Side-chain replacements in a nanobody designed against Group-specific protein

The target is Group-specific protein: MRSVQDALYNWLTIKTVAEARPDDSAAKETYLLFQNMVYEEHKLRNVEVEKNEEMYLITYEINGERKSARFPLEAIDCFLDQMNREPEKYK

The starting nanobody, numbered sequentially along its chain, is: QLQLVESGGGLVQAGGSMRLSCAASGTIKYFPVGWHRQAPGKQRELVAKIYLGKGEYDDSVKGRFTISRDNTKNTVYLQMNSLKVEDTAVYYCAASLGIFGGDAYWGQGTQVTVSS

The predicted pose of the binder on its target:
């Protein structure tokens, strides 16, 4: 069981990987696992992701309250960036 | 729930080699996976960890042990060479729940015994 912040961090990170690699069934399976944590375990609703030049901003509803989480771009994109630098290593 | 099953343990002479396997019931490609060991009367300690194709090792096994992963088989291996009596322990496979760690799924363990 993870905090909302940790669940969103993992969810968003694998989301970027799965979107960039649509034929990667492992990425999709992992994404669905963290999506379940976000929506079914933590009961988040209306999850929206925005990206600007410095960070990702996630807004969501929990227990009737609107809240947000912020992540630096590098913190989220580092996995995909590493995979793109060494593509044969991550087949 | 992700399940892990270790295999490959047993009795081996000092100086010998052994390969442990950790088979997962689902994908472990995007999870950090580690081998831990627990000798009698000691606390469980991390021996090797693999994440995104990179292995990291405890100083006591560096140069002798190699961790690797086969994503098509959802299996992580620990190749143990130049074994010493001090390597005697129950070896456990653990896959972290989060991409950067956190709660883990644990296997049941496999005994490795190194005789002099």
């Amino acid at each position: 069981m993870r905090s909302v912040q940790d669940a969103l961090y993992n969810w968003l990170t694998i989301k970027t990987v799965a979107e960039a690699r649509p034929d990667d069934s492992a990425a999709k399976e992992t994404y669905l696992l963290f999506q379940n944590m976000v929506y079914e375990e933590h009961k988040l609703r209306n999850v929206e992701v925005e990206k600007n030049e410095e960070m990702y901003l996630i807004t969501y509803e929990i227990n009737g309250e609107r809240k947000s989480a912020r992540f630096p771009l590098e913190a989220i994109d580092c996995f995909l960036d590493q995979m793109n630098r060494e593509p044969e290593k991550y087949k | 729930q992700l399940q892990l099953v270790e295999s490959g343990g047993g009795l081996v002479q000092a100086g010998g080699s052994m390969r442990l396997s950790c088979a997962a019931s689902g994908t472990i490609k995007y999870f950090p996976v580690g081998w831990h060991r627990q000798a009698p009367g000691k606390q469980r300690e991390l021996v090797a960890k693999i994440y995104l194709g990179k292995g990291e090792y405890d100083d006591s096994v560096k140069g002798r042990f190699t961790i690797s992963r086969d994503n098509t088989k959802n299996t992580v291996y620990l190749q143990m060479n130049s074994l010493k009596v001090e390597d005697t322990a129950v070896y456990y496979c653990a896959a972290s729940l989060g991409i950067f760690g956190g709660d883990a799924y644990w296997g049941q363990g496999t005994q490795v015994t190194v005789s002099s």

All structures and outcomes here are computed rather than measured, with each sequence change judged from the predicted interface.

The first variant combines Y30V in CDR1 with G53N in CDR2, and it underperforms the starting design by a wide margin in silico. Binder Tyr30 lies among target Ile14, Val17, Ala26, Ala27, Thr30 and Met83 and hydrogen-bonds to Asp24, while binder Gly53 only grazes target Tyr90. The variant cannot be placed reliably, plausibly because valine neither fills that largely nonpolar site nor offers a hydroxyl.

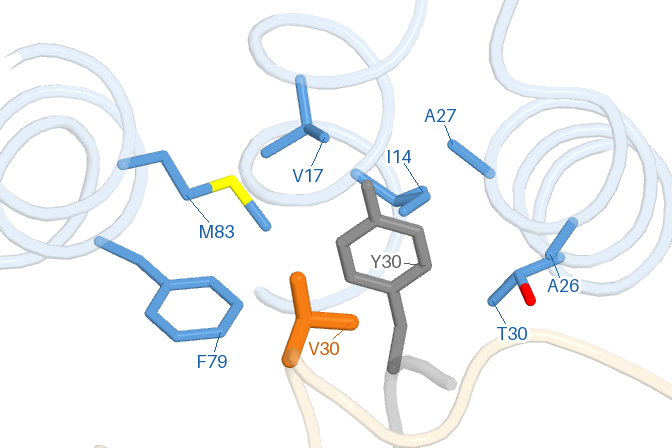
Y30V, with the old side chain gray, the new one orange, and target residues including Ile14, Val17 and Met83 blue. Each close-up shows one of several predicted models, with close polar atoms joined by dashes; a bond that most other predictions lack is treated as absent in the text.

L97Y with G98N, both in CDR3, underperforms the start. Binder Leu97 rests against target Met37, and Gly98 lightly brushes target Asn10 and Phe34. The larger, more polar replacements may fit poorly against these helices, but their contacts are uncertain.

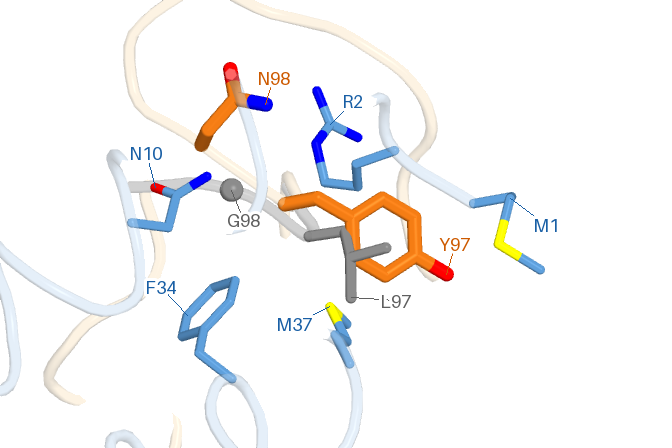
L97Y and G98N, overlaid on the earlier pose, near target Asn10, Phe34 and Met37.

Y30I with F100T in CDR3 falls far below the start. Isoleucine cannot make the tyrosine's hydrogen bond to target Asp24, and threonine removes the ring that meets target Tyr9. No dependable binding geometry emerges, and either aromatic loss could be responsible.

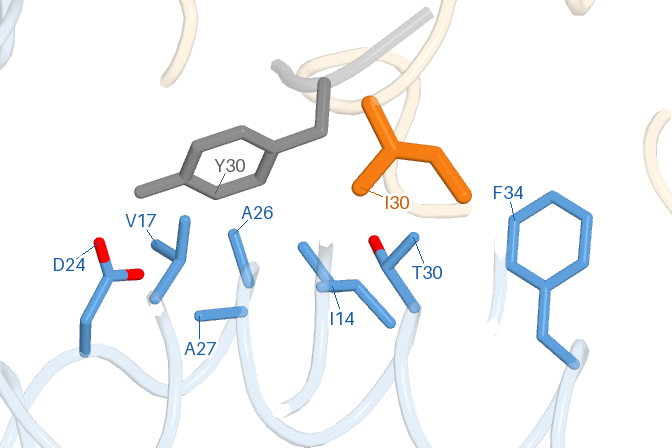
Y30I, overlaid on the earlier pose, among target Ile14, Val17, Asp24 and Thr30.

Pairing F31Y in CDR1 with Y51M in CDR2 underperforms the start. Binder Phe31 sits against target Thr30 and Phe34, and Tyr51 against target Phe79. An added hydroxyl at position 31 may be awkward to bury, although the new arrangement is too uncertain to tell.

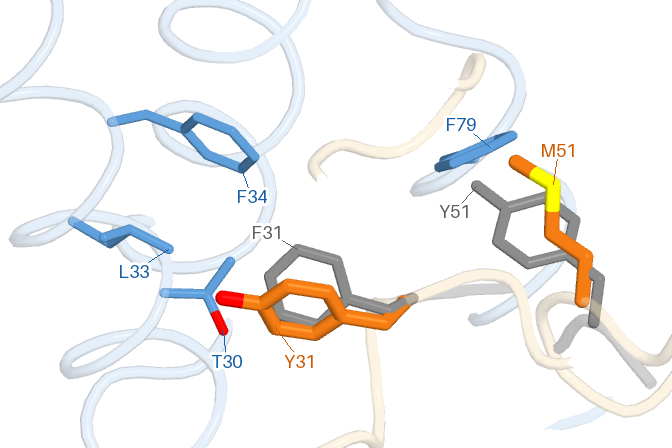
F31Y and Y51M with target Thr30, Leu33, Phe34 and Phe79.

K29W in CDR1 with G53Y underperforms heavily. Binder Lys29, though close to the like-charged target Arg21, forms a salt bridge with target Asp24 and a hydrogen bond to the Tyr90 backbone. Tryptophan gives up that charge, and tyrosine adds bulk where there was no side chain. Either might explain why the model finds no settled placement.

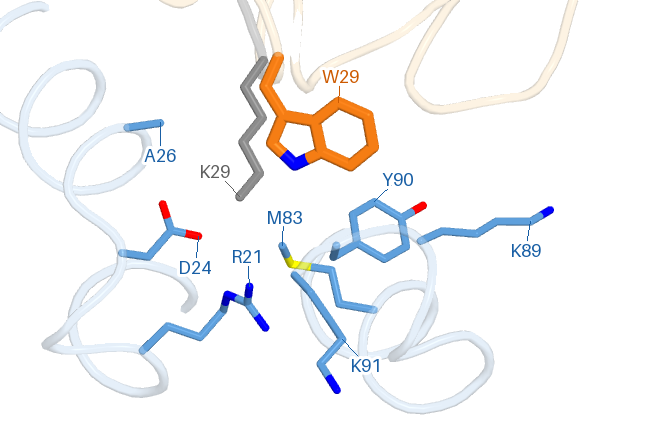
K29W near target Arg21, Asp24, Ala26 and Tyr90.

Y30V returns, now with G101W in CDR3, and greatly underperforms the start. Binder Gly101 has no persistent target partner, and the variant's contacts are unresolved. Similar losses with different companions suggest that removing Tyr30 is the shared problem.

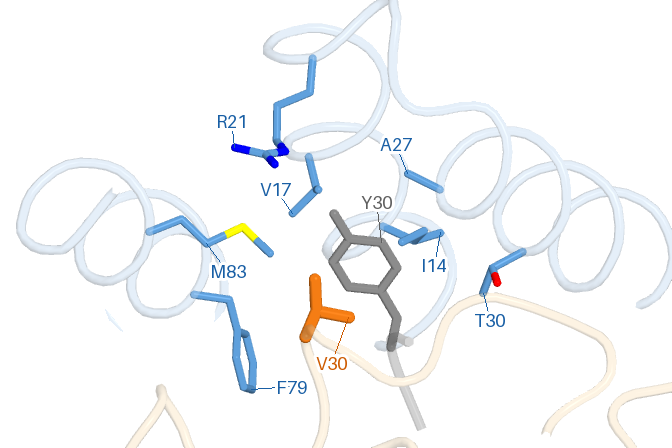
Y30V among target Ile14, Val17, Arg21 and Met83.

Y51L with G98L outperforms the start in silico and becomes the running best. Binder Leu51 keeps the contact with target Phe79. Where glycine hardly reached the target, Leu98 lies against Asn10, Thr13 and Phe79, and its backbone hydrogen-bonds to Asn10. Nearby, binder Ile99 trades target Phe79 for Tyr9, and binder Leu97 leaves target Met37. Added packing at position 98 is a likely benefit, though the two replacements are not tested apart.

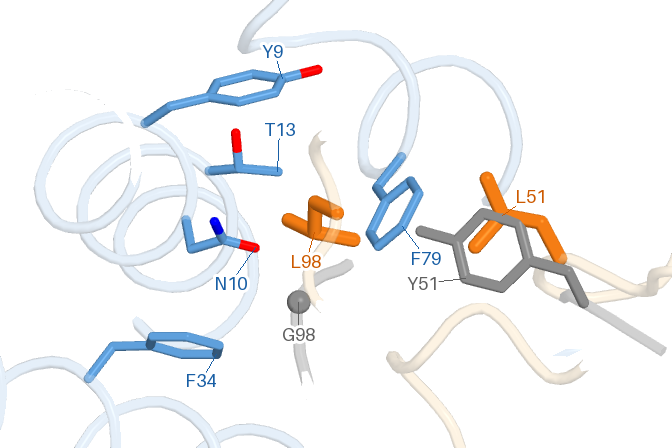
G98L and Y51L with target Tyr9, Asn10, Thr13, Phe34 and Phe79.

Adding P32V in CDR1 and L52F in CDR2 outperforms the running best by a large margin. Binder Leu52 touched target Phe79, Gln82 and Tyr90; phenylalanine keeps the aromatic partners, which may suit its flat ring. Position 32 has no lasting target contact before or after, so any effect there is probably through loop shape. Binder Tyr30 gains a hydrogen bond to target Arg21, Leu97 reaches target Ile14, and Leu98 lets go of target Asn10. The credit cannot be divided, and both replacements join Y51L and G98L in the running best.

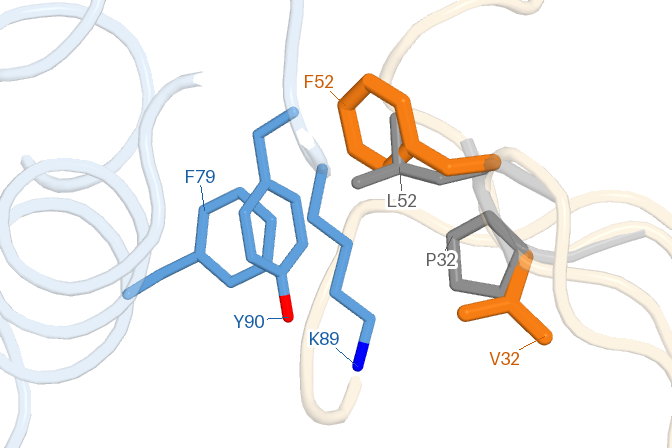
L52F and P32V, with the old binder overlaid on the new pose, beside target Phe79, Lys89 and Tyr90.

Y30L with L97E sharply underperforms this new running best. Leucine at position 30 cannot hydrogen-bond to target Arg21 and Asp24 as tyrosine does, and glutamate brings a charge where binder Leu97 meets target Asn10, Ile14 and Phe34. Both are plausible costs, but the variant has no trustworthy placement.

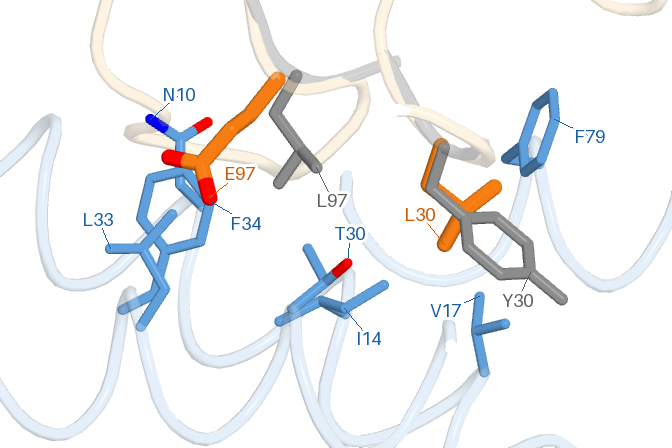
Y30L and L97E, overlaid on the earlier pose, near target Asn10, Ile14, Val17 and Phe34.

F52I with D103E in CDR3 underperforms the running best. Binder Ile52 keeps target Tyr90 but exchanges Phe79 for Lys89, while the longer acid at 103 shifts its contact and hydrogen bonding from target Arg2 to Met1. Losing a ring that spans Phe79 and Tyr90 may contribute.

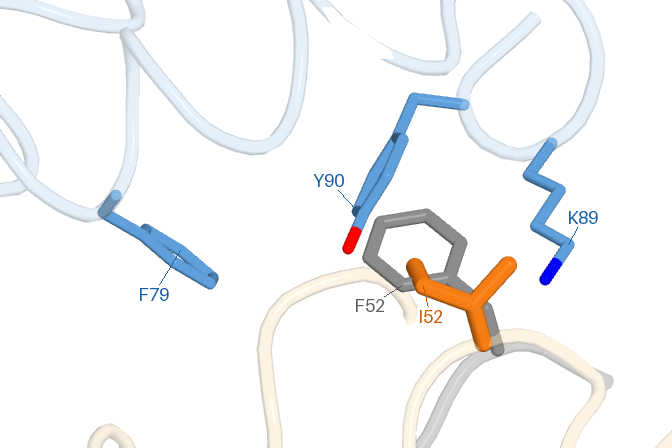
F52I beside target Phe79, Lys89 and Tyr90.

With L98D and G101L, the design underperforms severely. Binder Leu98 leaned on target Phe79, whereas aspartate only skims target Tyr9, and binder Leu101 finds no stable partner. New contacts from binder Leu51 to target Tyr90 and from binder Asp103 to target Asn10 apparently do not make up for the lost hydrophobic packing.

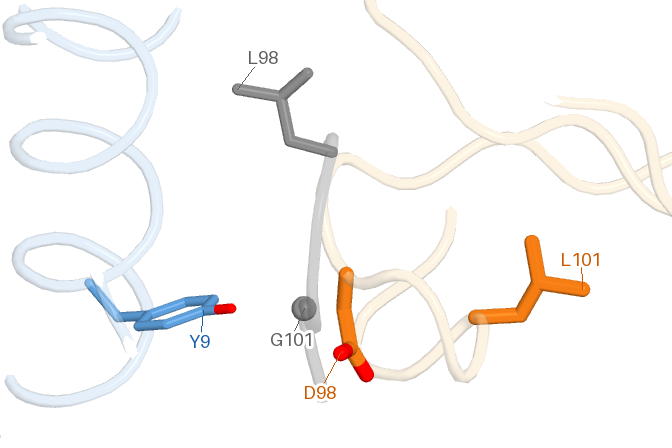
L98D and G101L, with the old binder overlaid on the new pose, near target Tyr9.

F52R with L98D underperforms the running best. Binder Arg52 hydrogen-bonds to target Gln82 and Tyr90, and Asp98 settles against target Tyr9. Both positions lose target Phe79, however, suggesting that covering this ring is worth more than the new polar bonds.

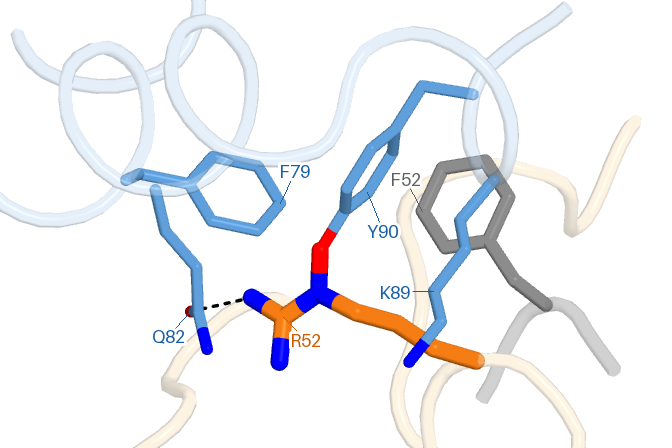
F52R with target Phe79, Gln82, Lys89 and Tyr90.

The variant carrying Y30W and L98I underperforms in silico. Binder Trp30 retains the hydrogen bond to target Asp24 and extends to Phe79 and Tyr90, but no longer hydrogen-bonds to Arg21. Binder Ile98 still meets target Phe79, while binder Phe52 loses it. Tryptophan seems to occupy the site better than the aliphatic replacements do, perhaps at the price of crowding Phe52.

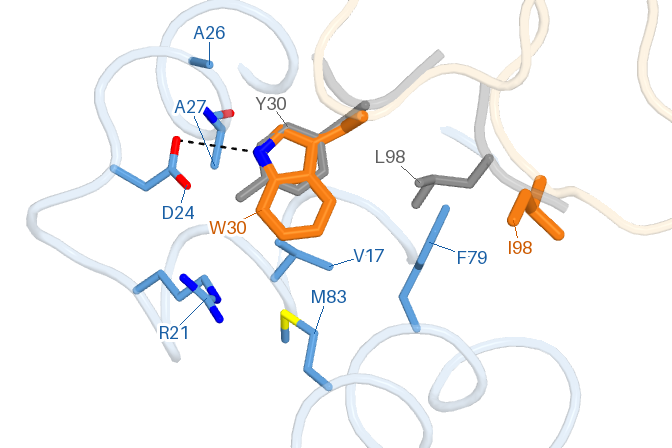
Y30W and L98I with target Arg21, Asp24, Phe79 and Met83.

Y30R with L97F ranks far beneath the running best. Arginine would bring a positive charge into the largely nonpolar site of binder Tyr30, close to target Arg21, and phenylalanine may be too bulky beside target Ile14 and Phe34. These remain inferences, since the modelled complex is unreliable.

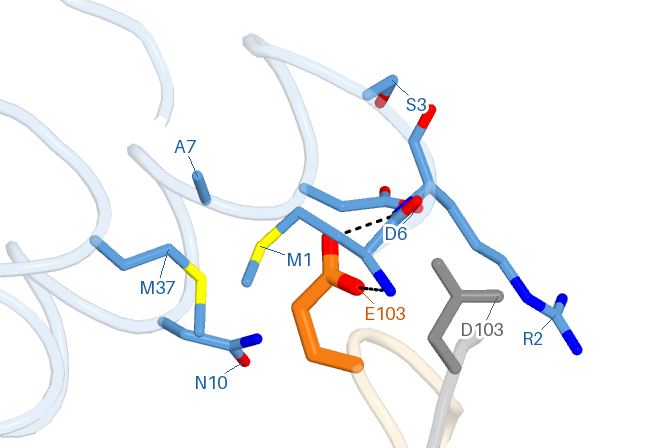
D103E near target Met1, Arg2, Asp6 and Asn10.



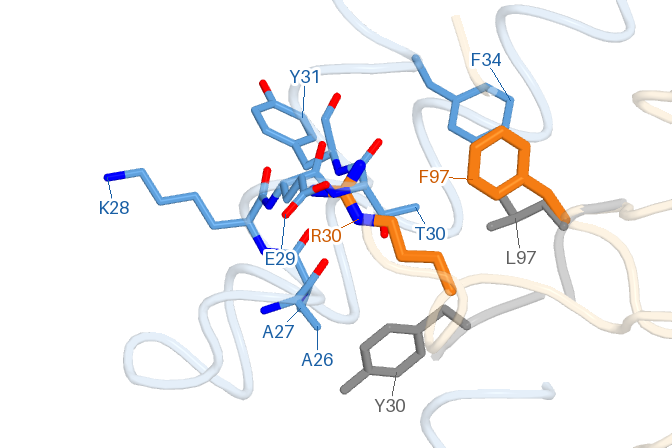
Y30R and L97F, overlaid on the earlier pose, near target Ala26, Ala27, Thr30 and Phe34.

T27W in CDR1 with D103Q underperforms by a wide margin. Binder Trp27 still lies against target Ala26 and Glu29, and Gln103 against target Arg2, but the binder's backbone hydrogen bonds to Glu29 and Arg2 disappear. Glutamine also removes a negative charge beside that arginine, which may add to the loss.

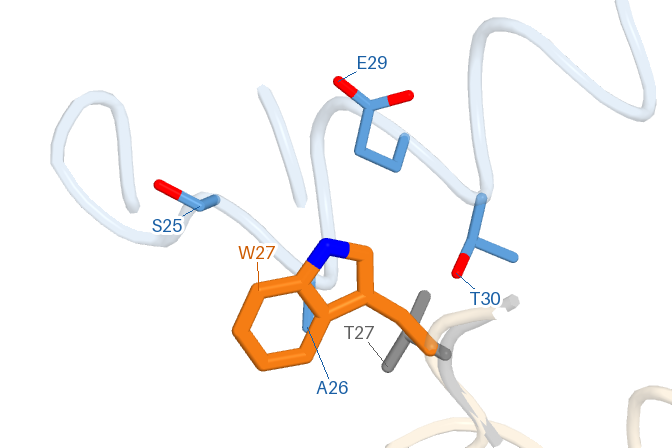
T27W beside target Ser25, Ala26, Glu29 and Thr30.

F31Y with A104E in CDR3 greatly underperforms the running best. Binder Tyr31 keeps target Thr30 and Phe34, position 104 stays at the fringe of target Arg2, and binder Leu97 loses target Ile14. These small shifts do not explain so large a drop.

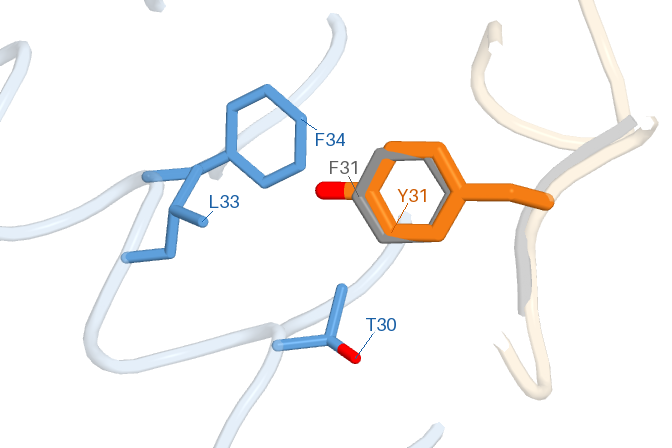
F31Y with target Thr30, Leu33 and Phe34.

One further variant, tried between the Y30W and Y30R pairs, combines K29Q with D103E and underperforms the same running best. Binder Gln29 stays against target Ala26 and escapes the like charge of Arg21, but forfeits the salt bridge to Asp24. Binder Glu103 remains on target Arg2 while approaching the negative Asp6, and binder Leu98 moves from target Phe79 to Tyr9 and Asn10. Poorer charge pairing is a plausible cause.

The best design overall carries P32V, Y51L, L52F and G98L. It far outperforms the start in silico and has a confidently predicted interface: QLQLVESGGGLVQAGGSMRLSCAASGTIKYFVVGWHRQAPGKQRELVAKILFGKGEYDDSVKGRFTISRDNTKNTVYLQMNSLKVEDTAVYYCAASLLIFGGDAYWGQGTQVTVSS

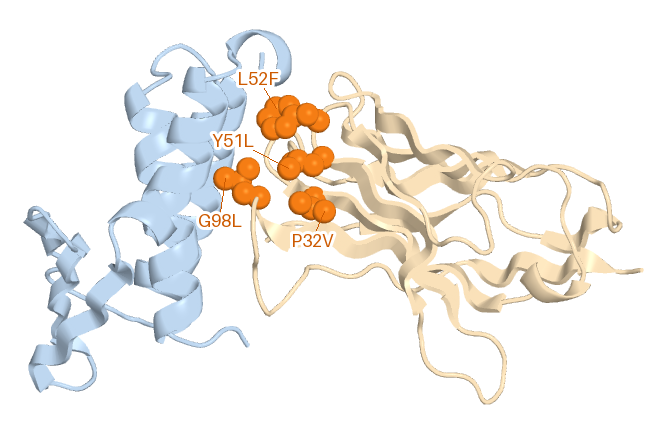
The final complex, with the target pale blue, the binder pale orange, and side chains that differ from the start as orange spheres.

The predictions favor a binder that covers this target's nonpolar helical surface and pairs with the polar residues around it. In CDR1 they favor Tyr30, whose ring sits among target Ile14, Val17 and Met83 and which hydrogen-bonds to target Arg21 and Asp24. Beside it, they favor Lys29 opposite target Asp24 and Phe31 against target Phe34. Target Phe79 is best served by hydrophobic binder residues, with an aromatic ring at 52, leucine at 98 and isoleucine at 99, while binder Leu97 covers target Ile14 and Phe34. Binder Thr27 and Asp103 add backbone hydrogen bonds to target Glu29 and Arg2, respectively.

The predictions disfavor replacing binder Tyr30, especially with an aliphatic or charged residue, placing charges at 52, 97 or 98, adding a hydroxyl at 31, and altering Lys29 or Asp103. Because every variant changes two positions, each preference is an inference from paired replacements.